# Nanobody substitutions against Leptospira UPF0235 protein LBJ_1240

A helical methionine, flanked in sequence by a glutamate and a lysine, marks the site examined here on UPF0235 protein LBJ_1240 from Leptospira borgpetersenii serovar Hardjo-bovis. All structures and binding effects below are model predictions, and none was measured experimentally.

Target: MKFTVRVKPNSKKIFFRKEEDGSVTIAVREPALEGKANEAVIETISREMKIPKRKIRIVSGEKGKKKTIEIDP

Starting binder, a 114-residue nanobody: QVQLVESGGGLVQAGGSLRLSCAASGSISDFYNMGWYRQAPGKQRELVAAIYAKVLTLYADSVKGRFTLSRDNAKNTVYLQMNSLKPEDTAVYYCNVRDDGDYWGQGTQVTVSS

Here is the predicted structure of the unmutated complex.
């Protein structure tokens, strides 16, 4: 199952918010540098949605702030 | 702490509709993640629809636009409205809640005839 995440890196506040368009905004403290934000996004999804990290993949947008996430069944 | 009972399954002709119910005993306000799974004979159990973080609802591509997941907190019940049913939707449907534990219902049979 797939959904869209918009990432706010370098945030002083960590949050997970559903937007009106069905996407999710995730704020992380980590910078947008080379995978650091990606690891923080996966960790945030795992914690907020109570899903094991191994079931969470970034399937597109790994280098961008708009990412497509897939949750394995 | 949470017990789940599915109902609403049955036999229906292709193009028909069914509404599955999952009644929870215990505190429904503790629902954090809830999902419907299905398993057809000879196939692996697959996720059909889920509500995550009480706000994000996701659907499998095969059911998107036909199935709708909803909650009625007053009745401690979650629903799966299944419209435009197809023979390939035939399966046992299971309700699942994941929070402090992993809770499953007994399953309800849905059979869609052509």
């Amino acid at each position: 199952m797939k959904f869209t995440v918009r990432v706010k890196p370098n945030s002083k506040k960590i949050f997970f918010r559903k937007e009106e368009d069905g996407s999710v905004t995730i704020a992380v403290r980590e910078p947008a540098l080379e995978g650091k934000a990606n690891e923080a996004v996966i960790e945030t999804i795992s914690r907020e949605m109570k899903i094991p990290k191994r079931k969470i993949r970034i399937v597109s947008g790994e280098k961008g702030k708009k990412k497509t996430i897939e949750i394995d069944p | 702490q949470v017990q789940l009972v599915e109902s609403g399954g049955g036999l229906v002709q292709a193009g028909g509709s069914l509404r599955l119910s999952c009644a929870a005993s215990g505190s429904i306000s503790d629902f954090y993640n809830m999902g419907w799974y299905r398993q057809a004979p000879g196939k692996q159990r697959e996720l059909v629809a889920a509500i995550y973080a009480k706000v994000l609802t996701l659907y499998a591509d095969s059911v998107k636009g036909r199935f709708t997941l909803s909650r009625d907190n007053a009745k401690n019940t979650v629903y799966l409205q299944m419209n435009s049913l197809k023979p390939e939707d035939t399966a046992v449907y299971y309700c699942n809640v994941r929070d402090d534990g992993d809770y499953w219902g007994q399953g309800t049979q849905v059979t869609v005839s052509s």

Numbering is sequential along each chain and follows no antibody scheme. Each step was made on the best design so far, called the parent.

## 1. Tyr52→Met

Binder Tyr52 lay in CDR2, with no assignable contacts because the starting design could not be placed reliably. With Tyr52→Met, predicted affinity rose, and the variant became the parent. Met52 packed against target Met49, where a flexible, nonpolar chain may have fitted more easily than a rigid ring.

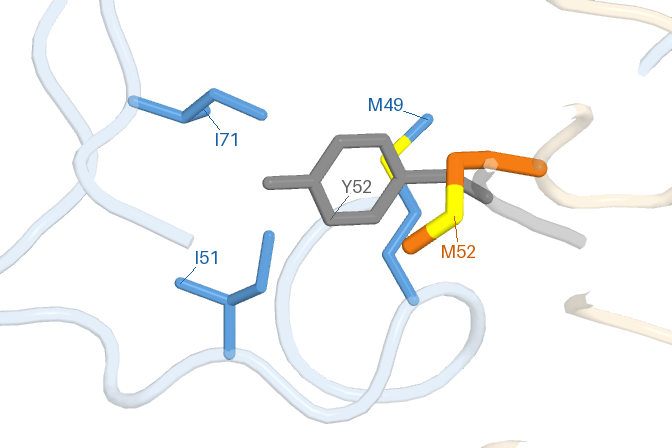
Tyr52→Met near target Met49, Ile51 and Ile71, with the old side chain gray, the new one orange and target residues blue. Here and below, any dashes link polar atoms that lie close in one sampled model; the description keeps to bonds found in a majority of the models.

## 2. Arg98→Ser

In CDR3, Arg98 lay against target Lys50 and hydrogen-bonded to its backbone. Following Arg98→Ser, the modelled complex was far less stable, and the parent was kept. No dependable binding position remained, probably because serine was too short to replace either interaction.

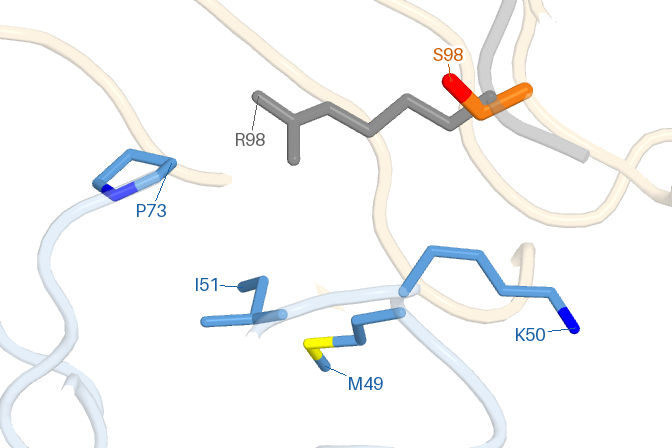
Arg98→Ser laid onto the parent's pose, with target Met49, Lys50, Ile51 and Pro73.

## 3. Tyr32→Leu/Asp99→Leu

CDR1 Tyr32 packed against target Glu48 and hydrogen-bonded to it, while CDR3 Asp99 only grazed target Lys50. With both changed to leucine, binding held about steady, per model, and the parent stayed. The leucines brushed Glu48 and Lys50, respectively. The tyrosine's hydrogen bond thus seemed dispensable, at least in this pairing.

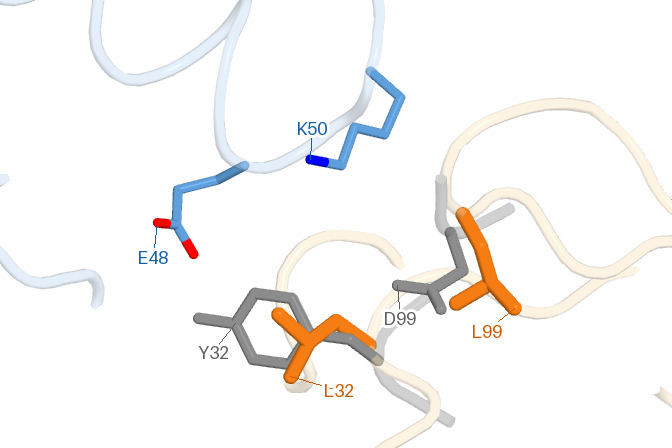
Tyr32→Leu/Asp99→Leu, with target Glu48 and Lys50.

## 4. Leu56→Lys

Leu56 in CDR2 rested on a hydrophobic patch formed by target Phe3, Val24 and Met49. After Leu56→Lys, the target was predicted to be bound far worse than by the parent. The discarded variant had no clear placement, plausibly because burying a charge among nonpolar side chains is costly.

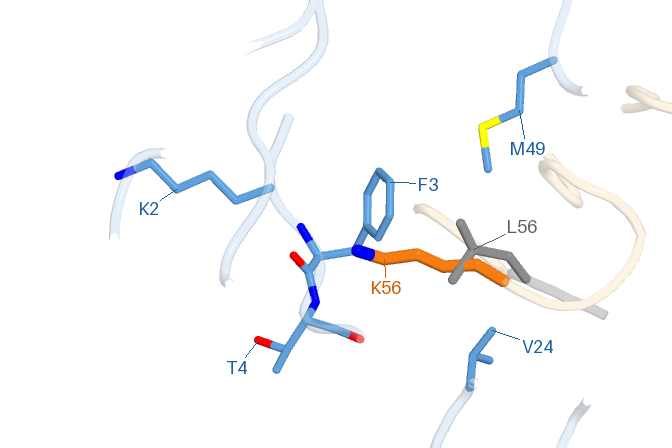
Leu56→Lys laid onto the parent's pose, with target Lys2, Phe3, Thr4, Val24 and Met49.

## 5. Asp99→Gln

Binder Asp99 made only glancing contact with target Lys50. Asp99→Gln left predicted affinity about the same and was not adopted. Gln99 touched Lys50 just as lightly, suggesting that the negative charge had contributed little. Elsewhere, binder Tyr32 stopped packing against target Glu48, as did binder Leu56 against target Met49.

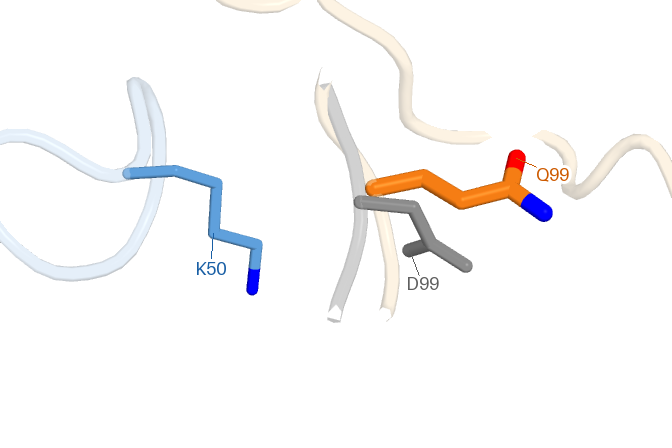
Asp99→Gln, with target Lys50.

## 6. Ala53→Pro/Leu56→Gln

In CDR2, Ala53 sat against target Phe16, and Leu56 against target Phe3, Val24 and Met49. Following the double substitution, the computed complex was much less stable, so the parent stood. The binder's position became uncertain. Proline may have distorted the loop, or glutamine may have been too polar for the patch, but the effects could not be separated.

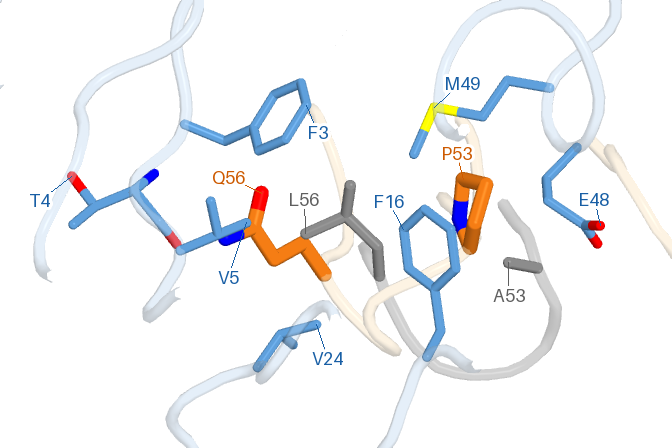
Ala53→Pro/Leu56→Gln laid onto the parent's pose, with target Phe3, Thr4, Val5, Phe16, Val24, Glu48 and Met49.

## 7. Asn33→Phe

Asn33 in CDR1 hydrogen-bonded to the backbone of target Glu48 and packed against target Met49. When Asn33→Phe was tried, modelled binding dropped sharply, and it was set aside. No convincing complex emerged. Phenylalanine could not make that hydrogen bond, and its rigid ring may have been too bulky so near the helix.

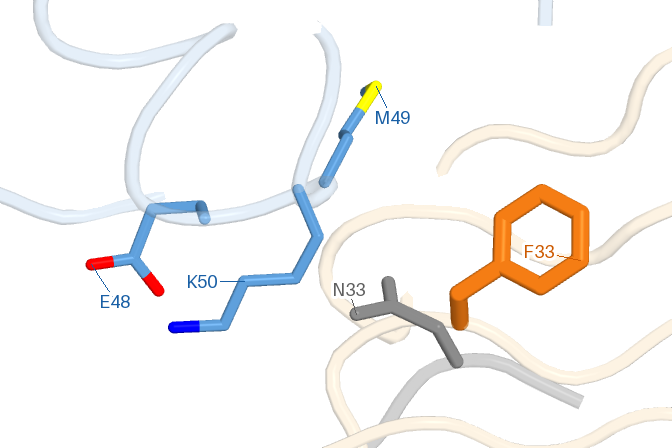
Asn33→Phe laid onto the parent's pose, with target Glu48, Met49 and Lys50.

## 8. Tyr32→Phe

This substitution removed only the hydroxyl of binder Tyr32, which packed against and hydrogen-bonded to target Glu48. The variant was predicted to bind far worse than the parent and was dropped. It lacked a reliable placement. Since leucine had been tolerated in step 3, the lost bond alone seemed an insufficient explanation; perhaps a large ring without a polar tip sat poorly beside the glutamate.

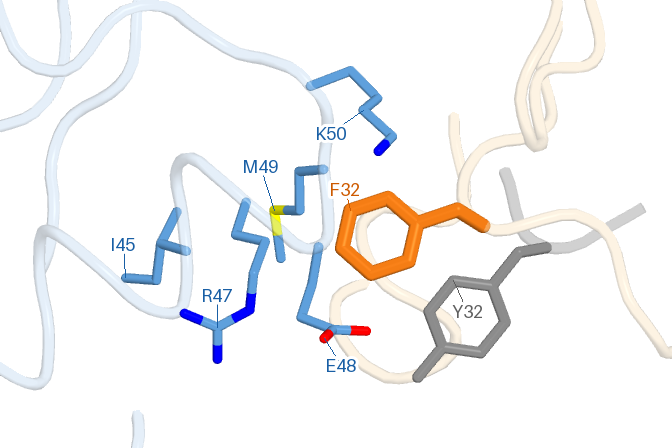
Tyr32→Phe laid onto the parent's pose, with target Ile45, Arg47, Glu48, Met49 and Lys50.

## 9. Met52→Leu/Leu56→Met

Binder Met52 and Leu56 both touched target Met49, and Leu56 also reached target Phe3 and Val24. When the two residue types were swapped, predicted affinity fell steeply, and the parent was retained. The binder could no longer be positioned with confidence. Both side chains were still hydrophobic, so shape probably mattered at one or both positions.

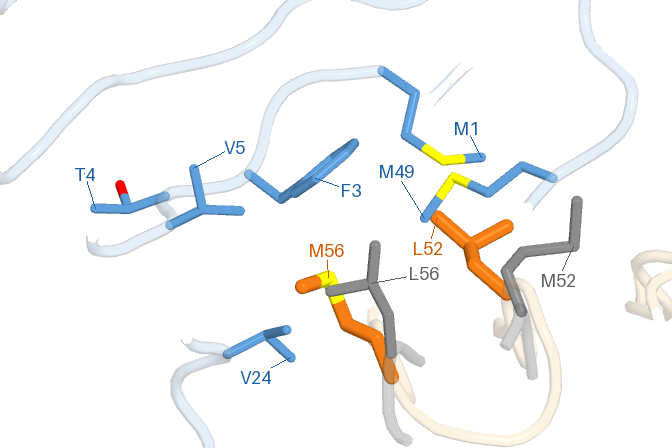
Met52→Leu/Leu56→Met, with target Met1, Phe3, Thr4, Val5, Val24 and Met49.

## 10. Leu56→Phe

Binder Leu56, against target Phe3, Val24 and Met49, was next given an aromatic side chain. The modelled complex was far less stable, and the substitution was not kept. No well-defined arrangement was found. Together with the earlier variants here, this suggested that the patch favored leucine's size and branching as well as its nonpolar character.

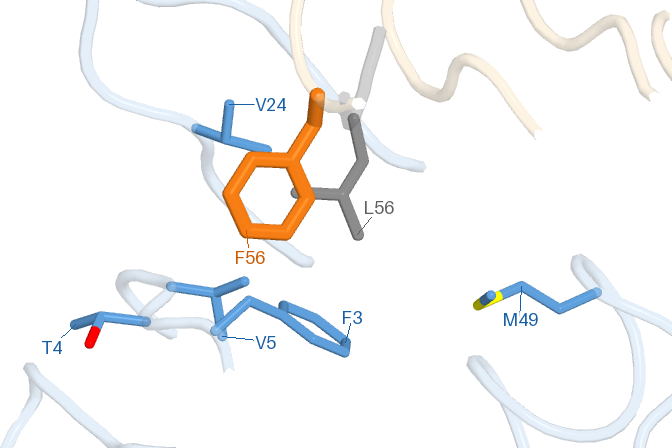
Leu56→Phe, with target Phe3, Thr4, Val5, Val24 and Met49.

## 11. Val55→Ala/Tyr59→Phe

In CDR2, Val55 packed against target Phe16, Lys18 and Val24, while Tyr59 just reached target Met1. With both substitutions, binding dropped heavily, per model, and the parent remained. The variant had no settled position. Trimming the well-packed valine seemed the likelier cause, although neither change was tested alone.

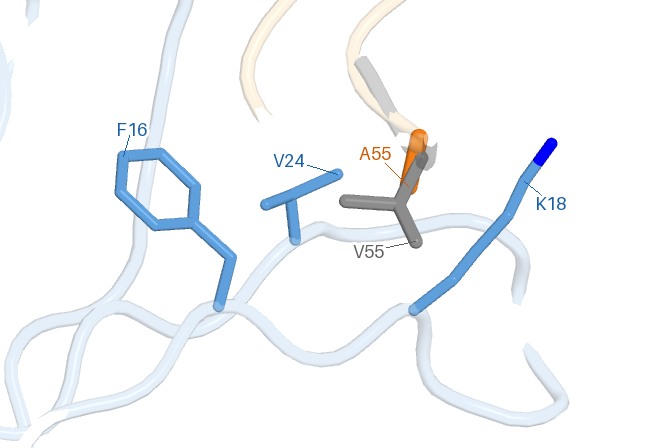
Val55→Ala laid onto the parent's pose, with target Phe16, Lys18 and Val24.

## 12. Leu58→Met

Leu58 in CDR2 covered Met1 and Phe3 on the target's first strand. Following Leu58→Met, the target was expected to be bound worse than by the parent, which was kept. Met58 reached the same residues, but binder Tyr32 lost its packing against target Glu48. The unbranched chain may have seated the binder less snugly.

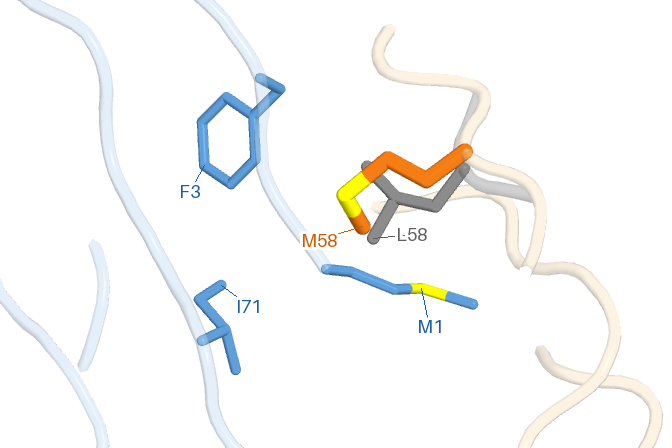
Leu58→Met, with target Met1, Phe3 and Ile71.

## 13. Arg98→Gly

This step removed the side chain with which binder Arg98 lay along target Lys50 and bonded to its backbone. Predicted affinity fell greatly, and the variant was discarded. As with serine, no trustworthy placement remained, supporting a need for arginine's reach. Glycine may also have loosened CDR3.

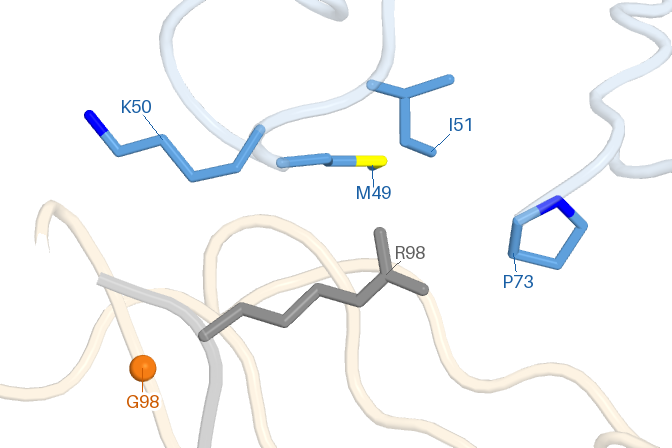
Arg98→Gly laid onto the parent's pose, with target Met49, Lys50, Ile51 and Pro73.

## 14. Leu58→Ile/Asp99→Glu

Binder Leu58 packed against target Met1 and Phe3, and Asp99 skimmed target Lys50. Following these two conservative substitutions, the computed complex was far less stable, and neither was carried forward. Its geometry was left unresolved. Position 99 had tolerated other changes, so suspicion fell on isoleucine's branch next to the backbone, though this was not isolated.

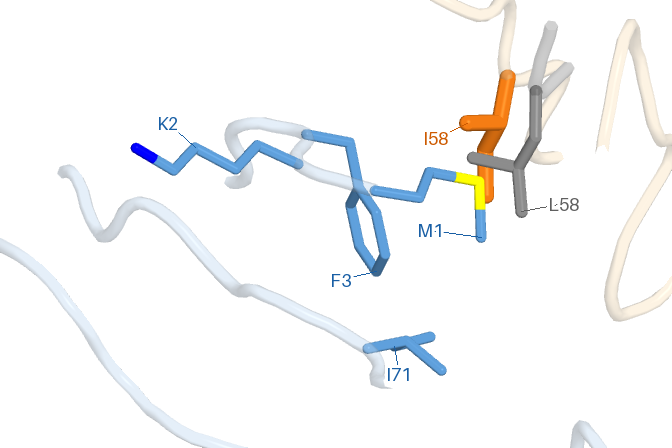
Leu58→Ile, with target Met1, Lys2, Phe3 and Ile71.

## 15. Leu58→Gly

Leu58→Gly took away the binder side chain that rested on target Met1 and Phe3. Modelled binding dropped, and the parent stayed. Gly58 only brushed target Met1, Lys2 and Phe3. Binder Tyr32, Leu47 and Arg98 also lost their packing against target Glu48, Pro73 and Lys50, respectively, suggesting that the leucine helped seat the wider interface.

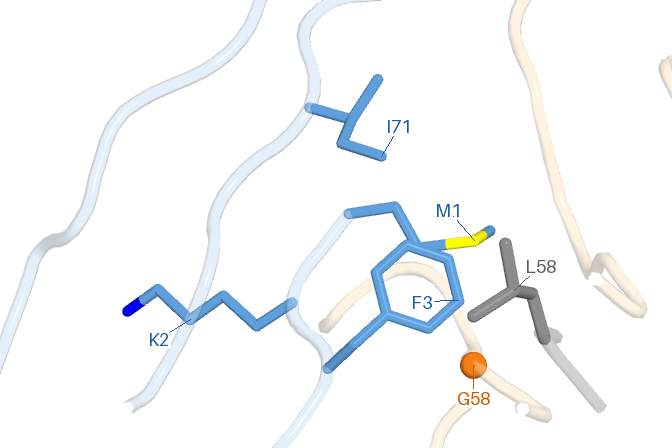
Leu58→Gly, with target Met1, Lys2, Phe3 and Ile71.

## 16. Met34→Val

Met34 in CDR1 had no persistent contact with the target. Following Met34→Val, the target was predicted to be bound better, and the variant became the parent. Val34 made no lasting contact either, and binder Leu56 no longer packed against target Met49. The contacts did not explain the gain. This position usually faces the nanobody core, so it may have adjusted the loops indirectly.

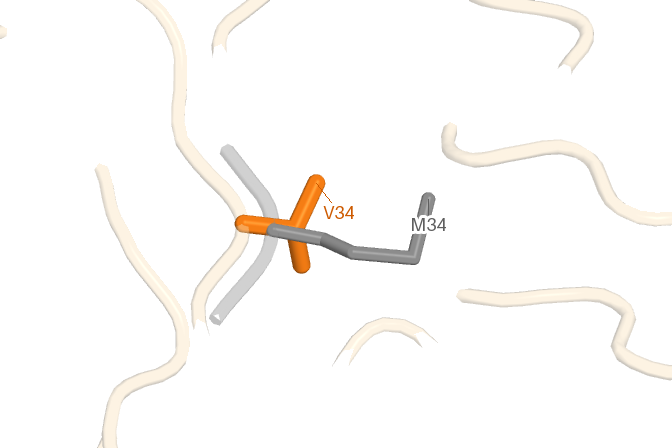
Met34→Val, with no target residue close enough to be drawn.

## 17. Val55→Gln

In the new parent, binder Val55 packed against target Phe16 and Lys18. With Val55→Gln, predicted affinity fell sharply, and valine was retained. The variant could not be placed with any certainty. A longer, polar side chain probably matched the phenylalanine ring and the lysine's hydrocarbon stem less well than compact valine.

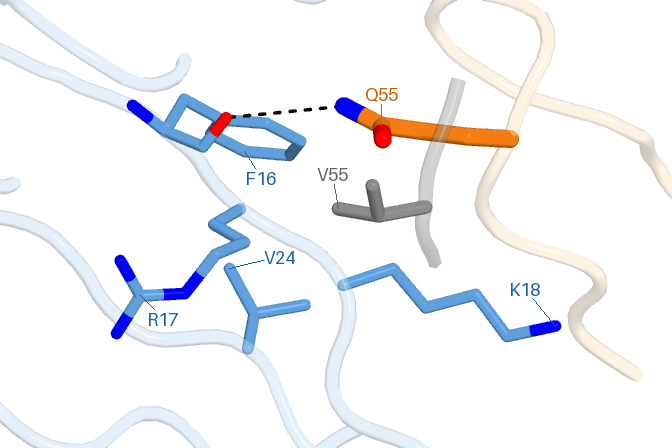
Val55→Gln, with target Phe16, Arg17, Lys18 and Val24.

## 18. Tyr32→Val/Asn33→Lys

Binder Tyr32 packed against and hydrogen-bonded to target Glu48, while Asn33 bonded to the Glu48 backbone and touched target Met49. Following the two substitutions, the modelled complex was more stable, and this design became the parent.

Val32 packed against target Glu48, Met49 and Lys50, whereas Lys33 only grazed target Pro73. Binder Tyr37 gained a hydrogen bond to the Pro73 backbone, binder Met52 reached Pro73, and binder Ala53 reached Glu48. Binder Arg98 lost both its packing against Lys50 and its bond to that backbone. The binder appeared to have reseated, perhaps because valine let CDR1 approach the helix, but neither substitution could be credited alone.

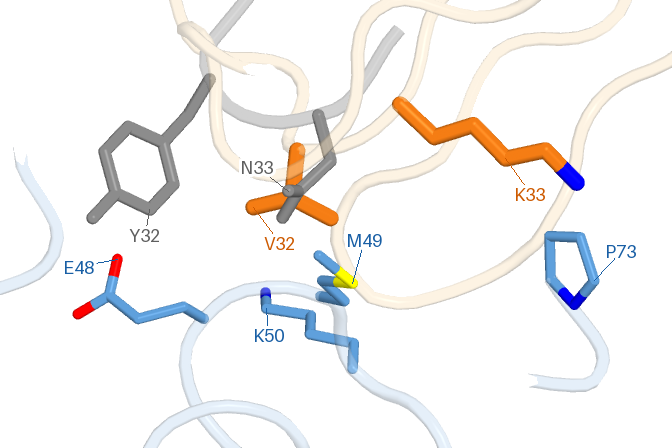
Tyr32→Val/Asn33→Lys, with target Glu48, Met49, Lys50 and Pro73.

## 19. Asp102→Glu

Asp102 in CDR3 had no sustained contact with the target. When Asp102→Glu was tried, binding held about steady, per model, and the parent was kept. Glu102 also stayed off the interface, which probably explained the tolerance, although the backbone of binder Asp99 lost a hydrogen bond to target Lys50.

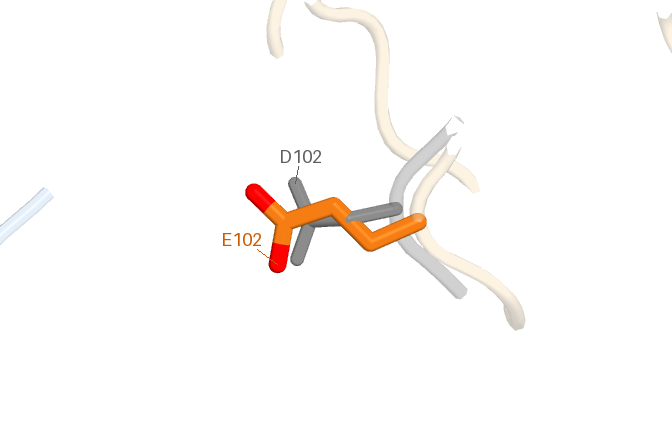
Asp102→Glu, with no target residue near enough to be drawn.

## The best design and what the target favors

The best design came from step 18 and carried Tyr32→Val/Asn33→Lys/Met34→Val/Tyr52→Met. It was predicted to bind far better than the start, with moderate confidence in the interface.

Final binder: QVQLVESGGGLVQAGGSLRLSCAASGSISDFVKVGWYRQAPGKQRELVAAIMAKVLTLYADSVKGRFTLSRDNAKNTVYLQMNSLKPEDTAVYYCNVRDDGDYWGQGTQVTVSS

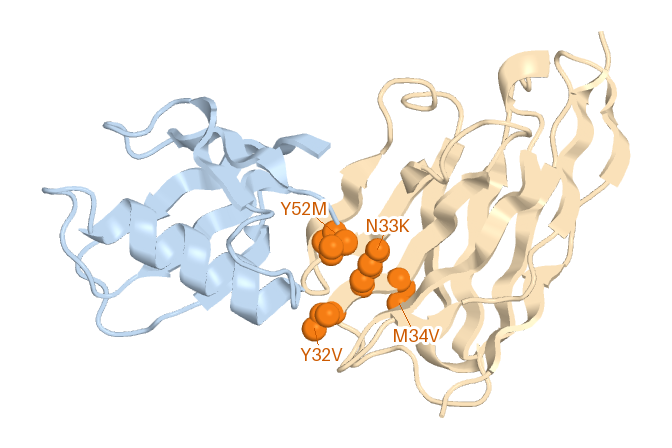
The whole final complex, with the target pale blue, the binder pale orange and side chains that differ from the start as orange spheres.

The predictions favored closely fitted nonpolar side chains in CDR2. Binder Leu56 lay on target Phe3 and Phe16, Leu58 on Met1 and Phe3, and Val55 on Phe16 and Lys18. Target Met49 was surrounded by binder Val32, Met52 and Ala53. Small, nonpolar Val32 was favored together with Lys33, and valine was preferred to methionine at position 34, away from the interface.

Polar contacts lay around this patch. Binder Arg98 hydrogen-bonded to the backbone of target Met49, and the backbone of binder Asp99 to target Lys50. From the framework, Tyr37 bonded to the backbone of target Pro73, while Leu47 packed against target Met1 and Pro73. A long hydrogen-bond donor appeared important at position 98, whereas positions 99 and 102 tolerated some change.

In the parents tested, the predictions argued against shortening Arg98, placing phenylalanine at 32, 33 or 56, and putting charged or polar side chains at 55 or 56. Even nonpolar replacements for Leu56 and Leu58 weakened modelled binding, so this surface appeared to favor a precise shape as well as hydrophobicity.